# Mutating an antibody against a loop of an ABM domain

An aspartate, set just after a proline in a loop rich in glycine and serine, is the most distinctive residue of this site on an ABM domain-containing protein from an unclassified Arthrobacter. Strands and helices lie nearby.

Target sequence: MFARVSTYQPGPDSSGAPTDDTVSRVLQLPGCLGIYYLLGKDSKSLSITLWEDEAALAGSQEAAAKIRTETSAEQHMQILGVEEFEVLTRQLKD

Starting antibody Fv: VH: QVQLQQPGAELVRPGASVKLSCKASGYDFDKFFMNWFKQRPDQGLEWIGRIHPRVGSTHYNQKFKDKAILTVDRSSSTAYMQLSSLTSEDSAVYYCTRLFIPLNPGDNSAYWGQGTSVTVSS VL: DVVMTQTPLSLPVSLGDQASISCRSSQTLVDDIGNTYLHWYLQKPGQSPKLLIYKASNRASGVPDRFSGSGSGTDFTLKISRVEAEDLGVYFCSQTFELDMTFGGGTKLEIK

Computed backbone of the complex, before any changes:
Amino acid sequence: MFARVSTYQPGPDSSGAPTDDTVSRVLQLPGCLGIYYLLGKDSKSLSITLWEDEAALAGSQEAAAKIRTETSAEQHMQILGVEEFEVLTRQLKD
Amino acid sequence: QVQLQQPGAELVRPGASVKLSCKASGYDFDKFFMNWFKQRPDQGLEWIGRIHPRVGSTHYNQKFKDKAILTVDRSSSTAYMQLSSLTSEDSAVYYCTRLFIPLNPGDNSAYWGQGTSVTVSS
Amino acid sequence: DVVMTQTPLSLPVSLGDQASISCRSSQTLVDDIGNTYLHWYLQKPGQSPKLLIYKASNRASGVPDRFSGSGSGTDFTLKISRVEAEDLGVYFCSQTFELDMTFGGGTKLEIK
Repeated sequence: MFARVSTYQPGPDSSGAPTDDTVSRVLQLPGCLGIYYLLGKDSKSLSITLWEDEAALAGSQEAAAKIRTETSAEQHMQILGVEEFEVLTRQLKD
Repeated sequence: QVQLQQPGAELVRPGASVKLSCKASGYDFDKFFMNWFKQRPDQGLEWIGRIHPRVGSTHYNQKFKDKAILTVDRSSSTAYMQLSSLTSEDSAVYYCTRLFIPLNPGDNSAYWGQGTSVTVSS
Repeated sequence: DVVMTQTPLSLPVSLGDQASISCRSSQTLVDDIGNTYLHWYLQKPGQSPKLLIYKASNRASGVPDRFSGSGSGTDFTLKISRVEAEDLGVYFCSQTFELDMTFGGGTKLEIK
């Protein structure tokens, strides 16, 4: 399992949340397992996308970058960085 | 139709506190930052800070960190700003605003309350 | 903080004239992917500010096409091709490039 973590700074005129359309577009990408959007107390935000394997992560790079560019424009956010990780541990209580 | 309703005027004494209200309607209050601005006569607009109603996250202009406290009541879709230790420098019009700028033609994106005129006098 | 400098502070005009207002920022308002975080507002007497132009050049809903915005980087211009009586008031530029939003000092558009 792999993750792409995108970090944003929402401007004062940002909505503060992704649209439902943005979330659906990401979830429809081949091999996408899920997405988290986080807003910190310092107003920084993150998106964390989860991918079934390294090939799915790499194969999504161009489409994910397009969605990220469109989302930042729509939400009036600065893109601070994009990083990729292998997930070493994942456990959620259901 | 988005509306931000503010009381027209507040008369307060020096050293007191005041809690200004901003009641939102016509949109999902929880989705958007609420911003607050100060405007004095012969001066421009000063950004005070913002609050995210769902998360409760706040960011304040450094100038106002010890002056203003932003809160919300999500059940009534109302944002609040408390101003403390009032002096004559706090006499101003205070606006709440939803500053989201839409990308679609025909949408109104920036909605301002009518402003509350705060007068600090003895 | 990003400092926003408007010129002129006062702009007397006759109805039907062209008007031009300048706004300069202390740093670029354009991010790495080309978004421009410069906006124009009009405040009529006794009213709250209203958005005119967003992202330097896009007219807000209901704004007449006699209003146009231009510029990039640090230098921006608002133009009114034919001033009408309803255009009178104070014009502000603002930036949302940084979280700490700032405004220019304003330009009062008034009849000669």

All structures and binding outcomes here were predicted by computer, and none was measured. Antibody residues carry HC (heavy chain) or LC (light chain) and are numbered sequentially along each chain. Unprefixed residues, such as that aspartate, D13, are the target's. Each trial mutated the baseline, the best design up to that point.

## Trial 1: HC F100→H

HC F100→H seemed, in the model, to diminish affinity. This CDR-H3 phenylalanine had rested against S15. Histidine is smaller and more polar, but the variant could not be placed reliably, so its contacts were unknown. The baseline stood.

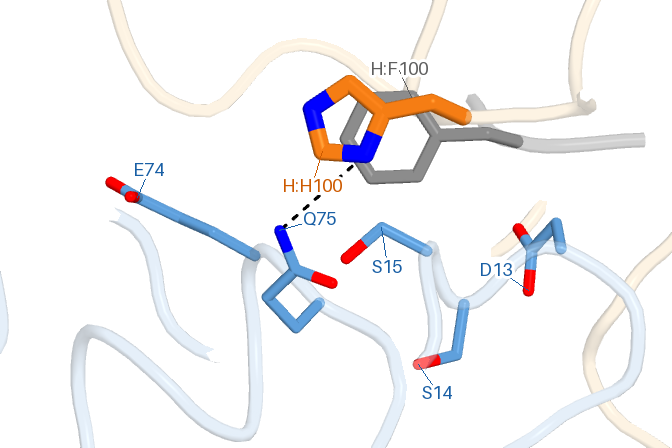
HC F100→H near target D13, S14 and S15, with the old side chain gray, the new one orange and target residues blue. These views use one predicted model apiece and draw its polar contacts as dashes; a bond that most other predictions lack is treated as absent in the text.

## Trial 2: HC F32→K + LC D31→V

Predicted affinity after HC F32→K + LC D31→V was reduced, and both were dropped. HC F32 in CDR-H1 had leaned on S15, while LC D31 in CDR-L1 had no consistent partner. Trading a ring for a flexible cation may have cost packing, but no dependable pose emerged to check this.

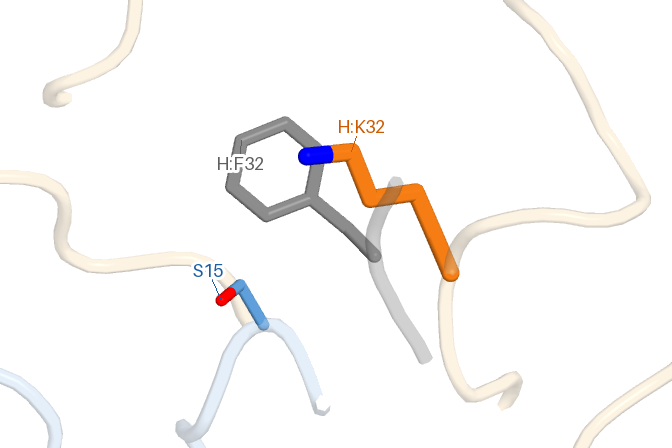
HC F32→K beside target S15.

## Trial 3: HC V55→E + LC L99→F

For HC V55→E + LC L99→F, the predicted call was weaker binding. HC V55 in CDR-H2 had lain against L39, and LC L99 in CDR-L3 against G11. A carboxylate is a poor partner for leucine, though the uncertain pose left the cause open. Neither was kept.

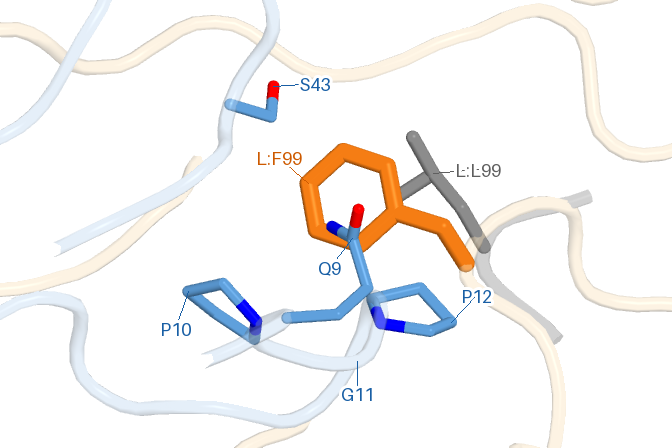
LC L99→F near target P10, G11 and P12, with the variant laid onto the earlier pose.

## Trial 4: LC F97→H + LC L99→F

Swapped into the baseline, LC F97→H + LC L99→F boosted predicted binding, and both were carried forward. In CDR-L3, LC H97 brushed H76, where phenylalanine had made no lasting contact. LC F99 covered G11 as leucine had; glycine leaves backbone exposed for a flat ring to lie on. However, HC F33 left G16 and LC N35 left A73, so the contacts did not clearly explain the gain.

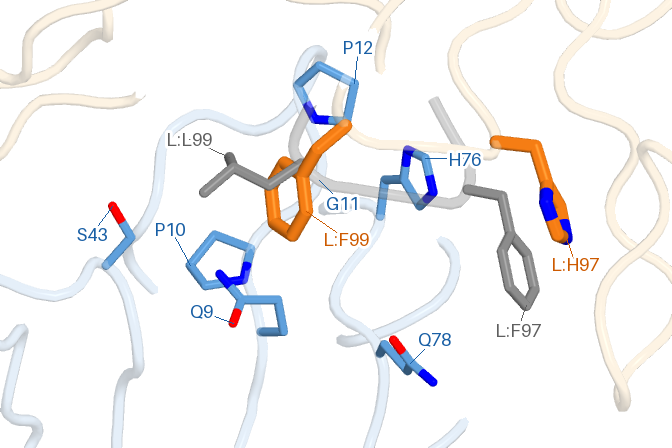
LC F97→H + LC L99→F with target G11, P12 and H76.

## Trial 5: HC N104→R + LC F99→L

Following HC N104→R + LC F99→L, modeled binding was reduced, and the baseline was retained. HC N104 in CDR-H3 had made a backbone hydrogen bond with E74, and LC F99 had covered G11. Arginine might pair with a glutamate, but no trustworthy pose showed that, and either mutation could have been responsible.

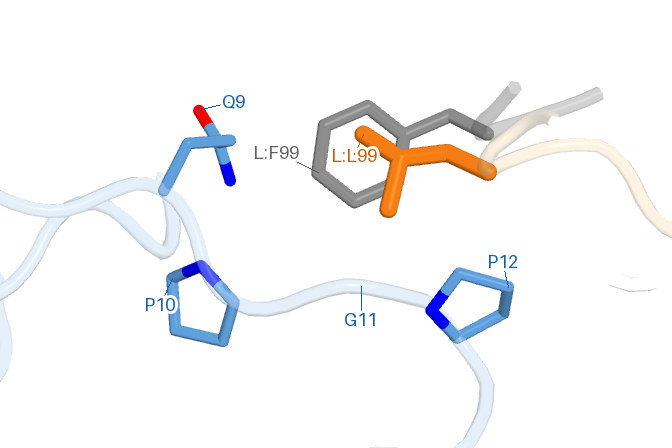
LC F99→L beside target Q9, P10, G11 and P12.

## Trial 6: LC I33→N

Modeling suggested that, upon LC I33→N, the antibody gained affinity, and this became the baseline. Both side chains sat against the helix residue A73, so the contacts offered no explanation. Possibly an amide suited a partly solvent-exposed CDR-L1 position better than a hydrocarbon did.

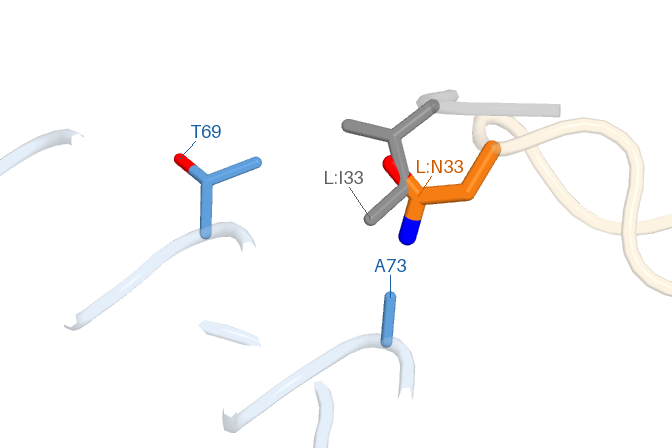
LC I33→N near target T69 and A73.

## Trial 7: HC F100→H

HC F100→H, made on this newer baseline, seemed to diminish predicted affinity and was discarded. Histidine met S14 and S15 just as phenylalanine had. With the partners unchanged, and the same outcome as in trial 1, the likely inference was that this stretch favored the larger, less polar ring.

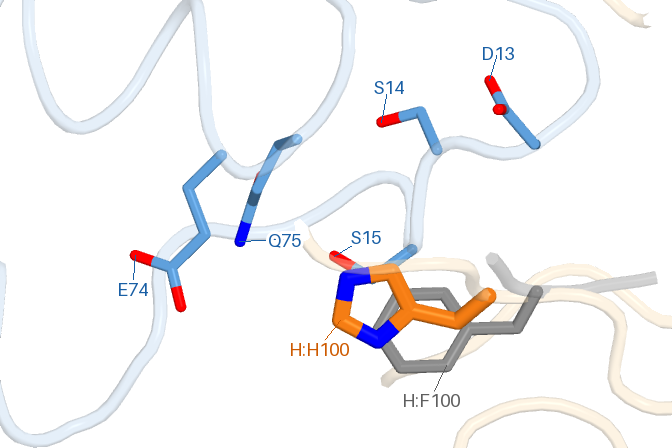
HC F100→H with target S14, S15 and E74.

## Trial 8: HC I101→F + LC D31→N

Computed affinity after HC I101→F + LC D31→N was lower, so neither stayed. HC I101 in CDR-H3 had both nestled against D13 and hydrogen-bonded to it, main chain to main chain. Phenylalanine kept only the packing, while LC N31 newly grazed H76. HC L103 also lost its backbone bond to E74, and HC F33 left S15. The bulkier ring may have displaced CDR-H3.

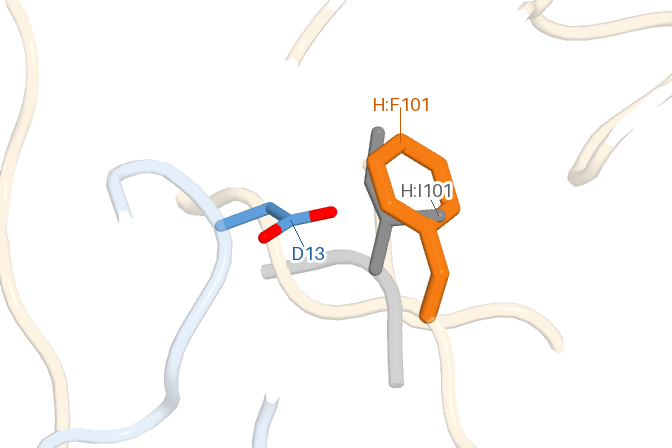
HC I101→F beside target D13.

## Trial 9: HC I101→F + LC T96→S

The predicted call on HC I101→F + LC T96→S was much weaker binding, and the pair was rejected. HC I101 and LC T96, in CDR-L3, had each packed against D13 and hydrogen-bonded to it. Disturbing that aspartate from both chains may have been costly, although the variant had no reliable pose.

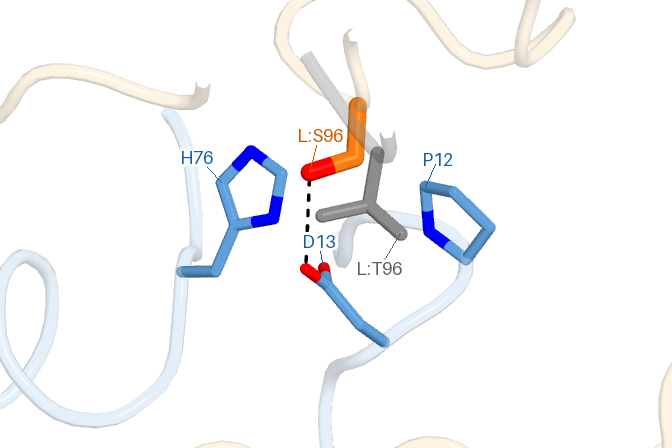
LC T96→S near target P12, D13 and H76.

## Trial 10: HC T58→L + LC F99→L

Placed in the baseline, HC T58→L + LC F99→L left predicted binding about the same and was not adopted. In CDR-H2, a faint touch on K41 became a main-chain hydrogen bond, and HC S57 gained bonds to the backbones of G40 and S43. LC L99 settled on P12, where phenylalanine had skimmed Q9, P10 and P12. Both mutations may have been neutral, or their effects may have canceled.

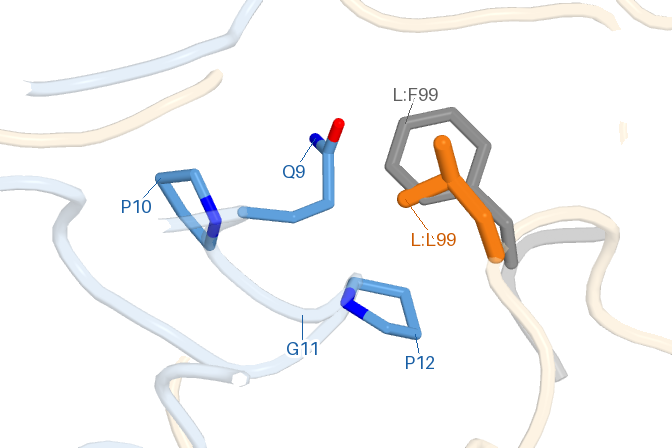
LC F99→L alongside target Q9, P10, G11 and P12.

## Trial 11: HC N35→K + HC V55→E

Following HC N35→K + HC V55→E, modeled binding fell sharply, and both were set aside. Asparagine in CDR-H1 had scarcely reached P12, whereas lysine pressed against it and bonded to its backbone. HC E55 stayed on L39, as valine had. HC F33 gained P10, but HC L103 lost its backbone bond to E74. Burying charges against nonpolar residues probably cost more than the new contacts repaid.

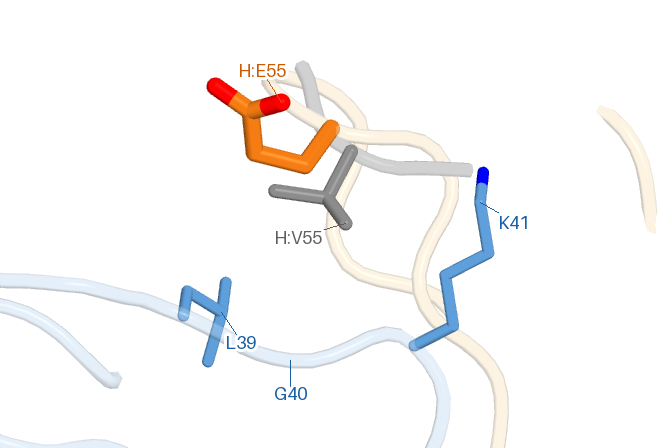
HC V55→E near target L39, G40 and K41.

## Trial 12: LC Y37→G + LC T96→L

Modeling suggested that, upon LC Y37→G + LC T96→L, the antibody lost much of its affinity. Glycine removed the CDR-L1 ring that had lain against H76, and leucine lacked the hydroxyl that threonine could offer D13. Either loss could have mattered, and the pose was too uncertain to say. The baseline remained.

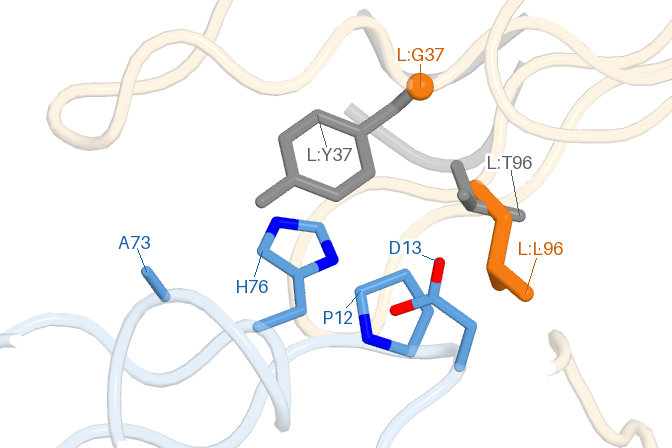
LC Y37→G + LC T96→L near target D13 and H76, with the variant laid onto the earlier pose.

## Trial 13: LC K55→L

LC K55→L seemed to diminish predicted affinity greatly and was not kept. The CDR-L2 lysine had only grazed E74, and leucine instead grazed A73 and H76. Elsewhere HC N35, HC W47 and HC R50 gained contacts with P12, while HC I101 let go of D13 and HC F100 of S14. The positive charge near E74 may have helped position the antibody despite so light a contact.

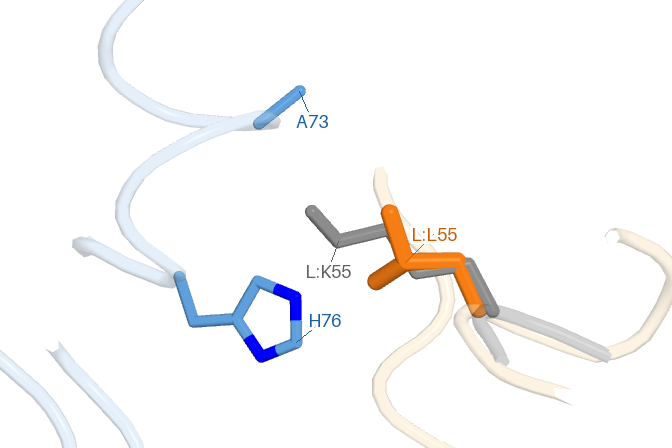
LC K55→L near target A73 and H76, with the old binder laid onto the new pose.

## Trial 14: HC V55→I + LC T96→F

Predicted affinity after HC V55→I + LC T96→F was far lower, and both were dropped. Isoleucine was a mild change for the valine on L39, whereas phenylalanine replaced a hydrogen-bonding partner of D13 with a bulky ring. The latter looked the likelier cause, though no credible pose was available.

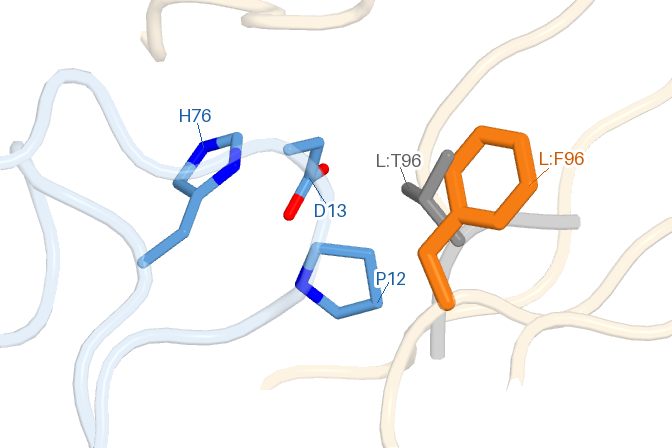
LC T96→F with target P12, D13 and H76.

## Trial 15: HC H52→Y + LC D100→P

For HC H52→Y + LC D100→P, the predicted call was stronger binding, and both joined the baseline. In CDR-H2, tyrosine kept histidine's contact with L39 and also reached G16. LC position 100 had no stable target contact before or after, though proline may have stiffened CDR-L3. HC K31 gained a salt bridge to D20, and HC R50 gained hydrogen bonds to S43 and the P12 backbone, while HC S57 left K41. Neither mutation could be credited alone.

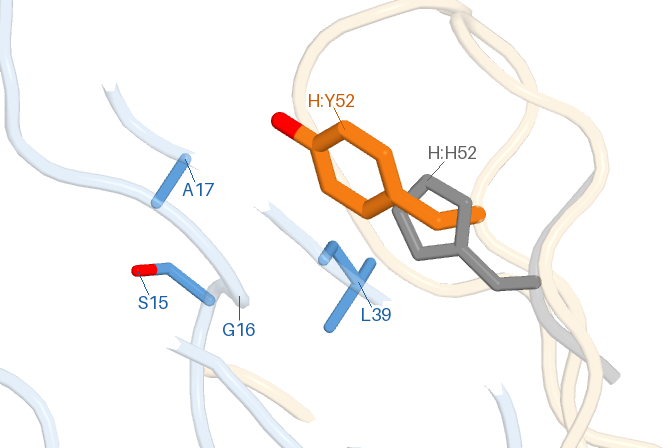
HC H52→Y among target S15, G16, A17 and L39.

## Trial 16: LC D31→N + LC T96→S

Introduced into the baseline, LC D31→N + LC T96→S impaired predicted binding and was discarded. Serine preserved the packing and hydrogen bond with D13 but lost P12, perhaps for want of threonine's methyl group. LC N31 brushed H76, where aspartate had no regular partner. LC N35 gained a bond to the A73 backbone, while HC L99 left D13.

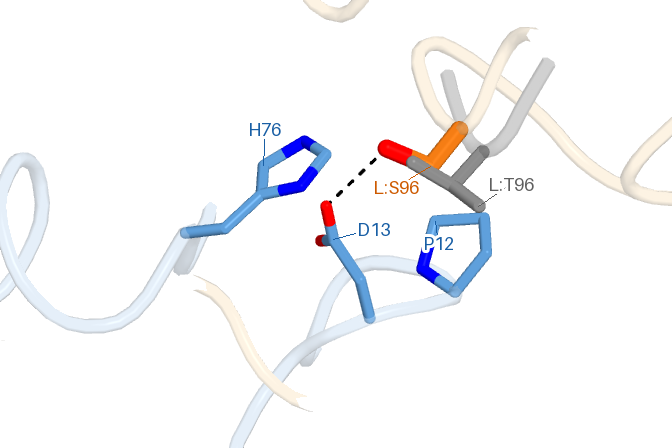
LC T96→S beside target P12, D13 and H76.

## Trial 17: LC T96→W + LC M101→F

Following LC T96→W + LC M101→F, modeled binding was greatly reduced, and the baseline held. Tryptophan kept P12 but lost D13, and phenylalanine gave up methionine's CDR-L3 contact with P12. The antibody shifted, picking up light-chain contacts with Q9, H76 and Q78. It lost the HC K31 salt bridge to D20, HC F33 packing on G16 and the HC R50 bond to P10. The larger rings probably crowded the loop.

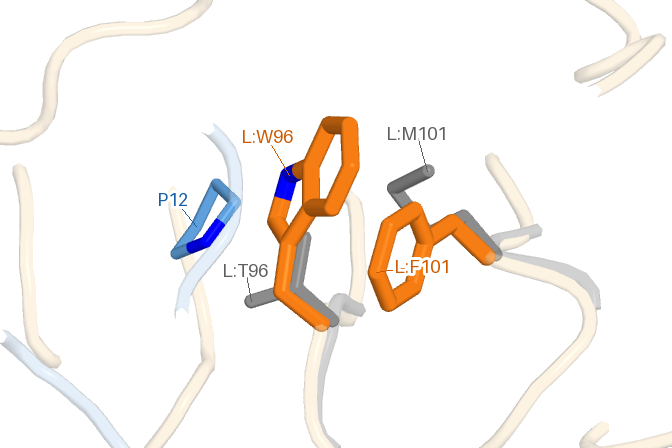
LC T96→W + LC M101→F near target P12, with the old binder laid onto the new pose.

## What the predictions favor

The best design came from trial 15 and carried HC H52→Y + LC I33→N + LC F97→H + LC L99→F + LC D100→P. It was predicted to bind far better than the start, with moderate confidence in its interface.

Final sequence: VH: QVQLQQPGAELVRPGASVKLSCKASGYDFDKFFMNWFKQRPDQGLEWIGRIYPRVGSTHYNQKFKDKAILTVDRSSSTAYMQLSSLTSEDSAVYYCTRLFIPLNPGDNSAYWGQGTSVTVSS VL: DVVMTQTPLSLPVSLGDQASISCRSSQTLVDDNGNTYLHWYLQKPGQSPKLLIYKASNRASGVPDRFSGSGSGTDFTLKISRVEAEDLGVYFCSQTHEFPMTFGGGTKLEIK

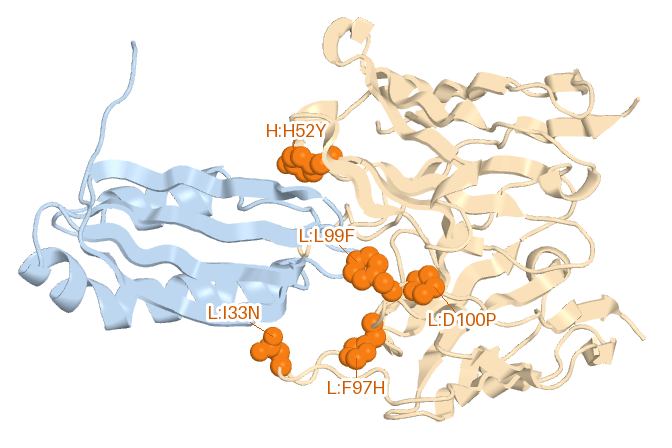
The whole final complex, target pale blue and antibody pale orange, with side chains that differ from the start as orange spheres.

The loop from P10 to G16 carried much of the modeled interface. At P12 and D13, the predictions favored the small, branched, hydroxyl-bearing LC T96; every replacement fared worse, though always alongside another mutation. LC F99 and LC M101 supplied nonpolar cover around P12, while HC R50 hydrogen-bonded to the loop's backbone. Aromatic rings at HC 32, 33, 52 and 100 lay along S14 to G16, with phenylalanine preferred to histidine at HC 100.

Around the loop, the best design met L39 with hydrophobic HC V55 and its aromatic neighbors, D42 and S43 with hydrogen bonds from CDR-H2, D20 with HC K31, and H76 with LC Y37. Single mutations favored asparagine over isoleucine at LC 33 and lysine over leucine at LC 55. With less certainty, since these came in pairs, the predictions argued against charge pressed onto L39 or P12, and against extra bulk beside D13.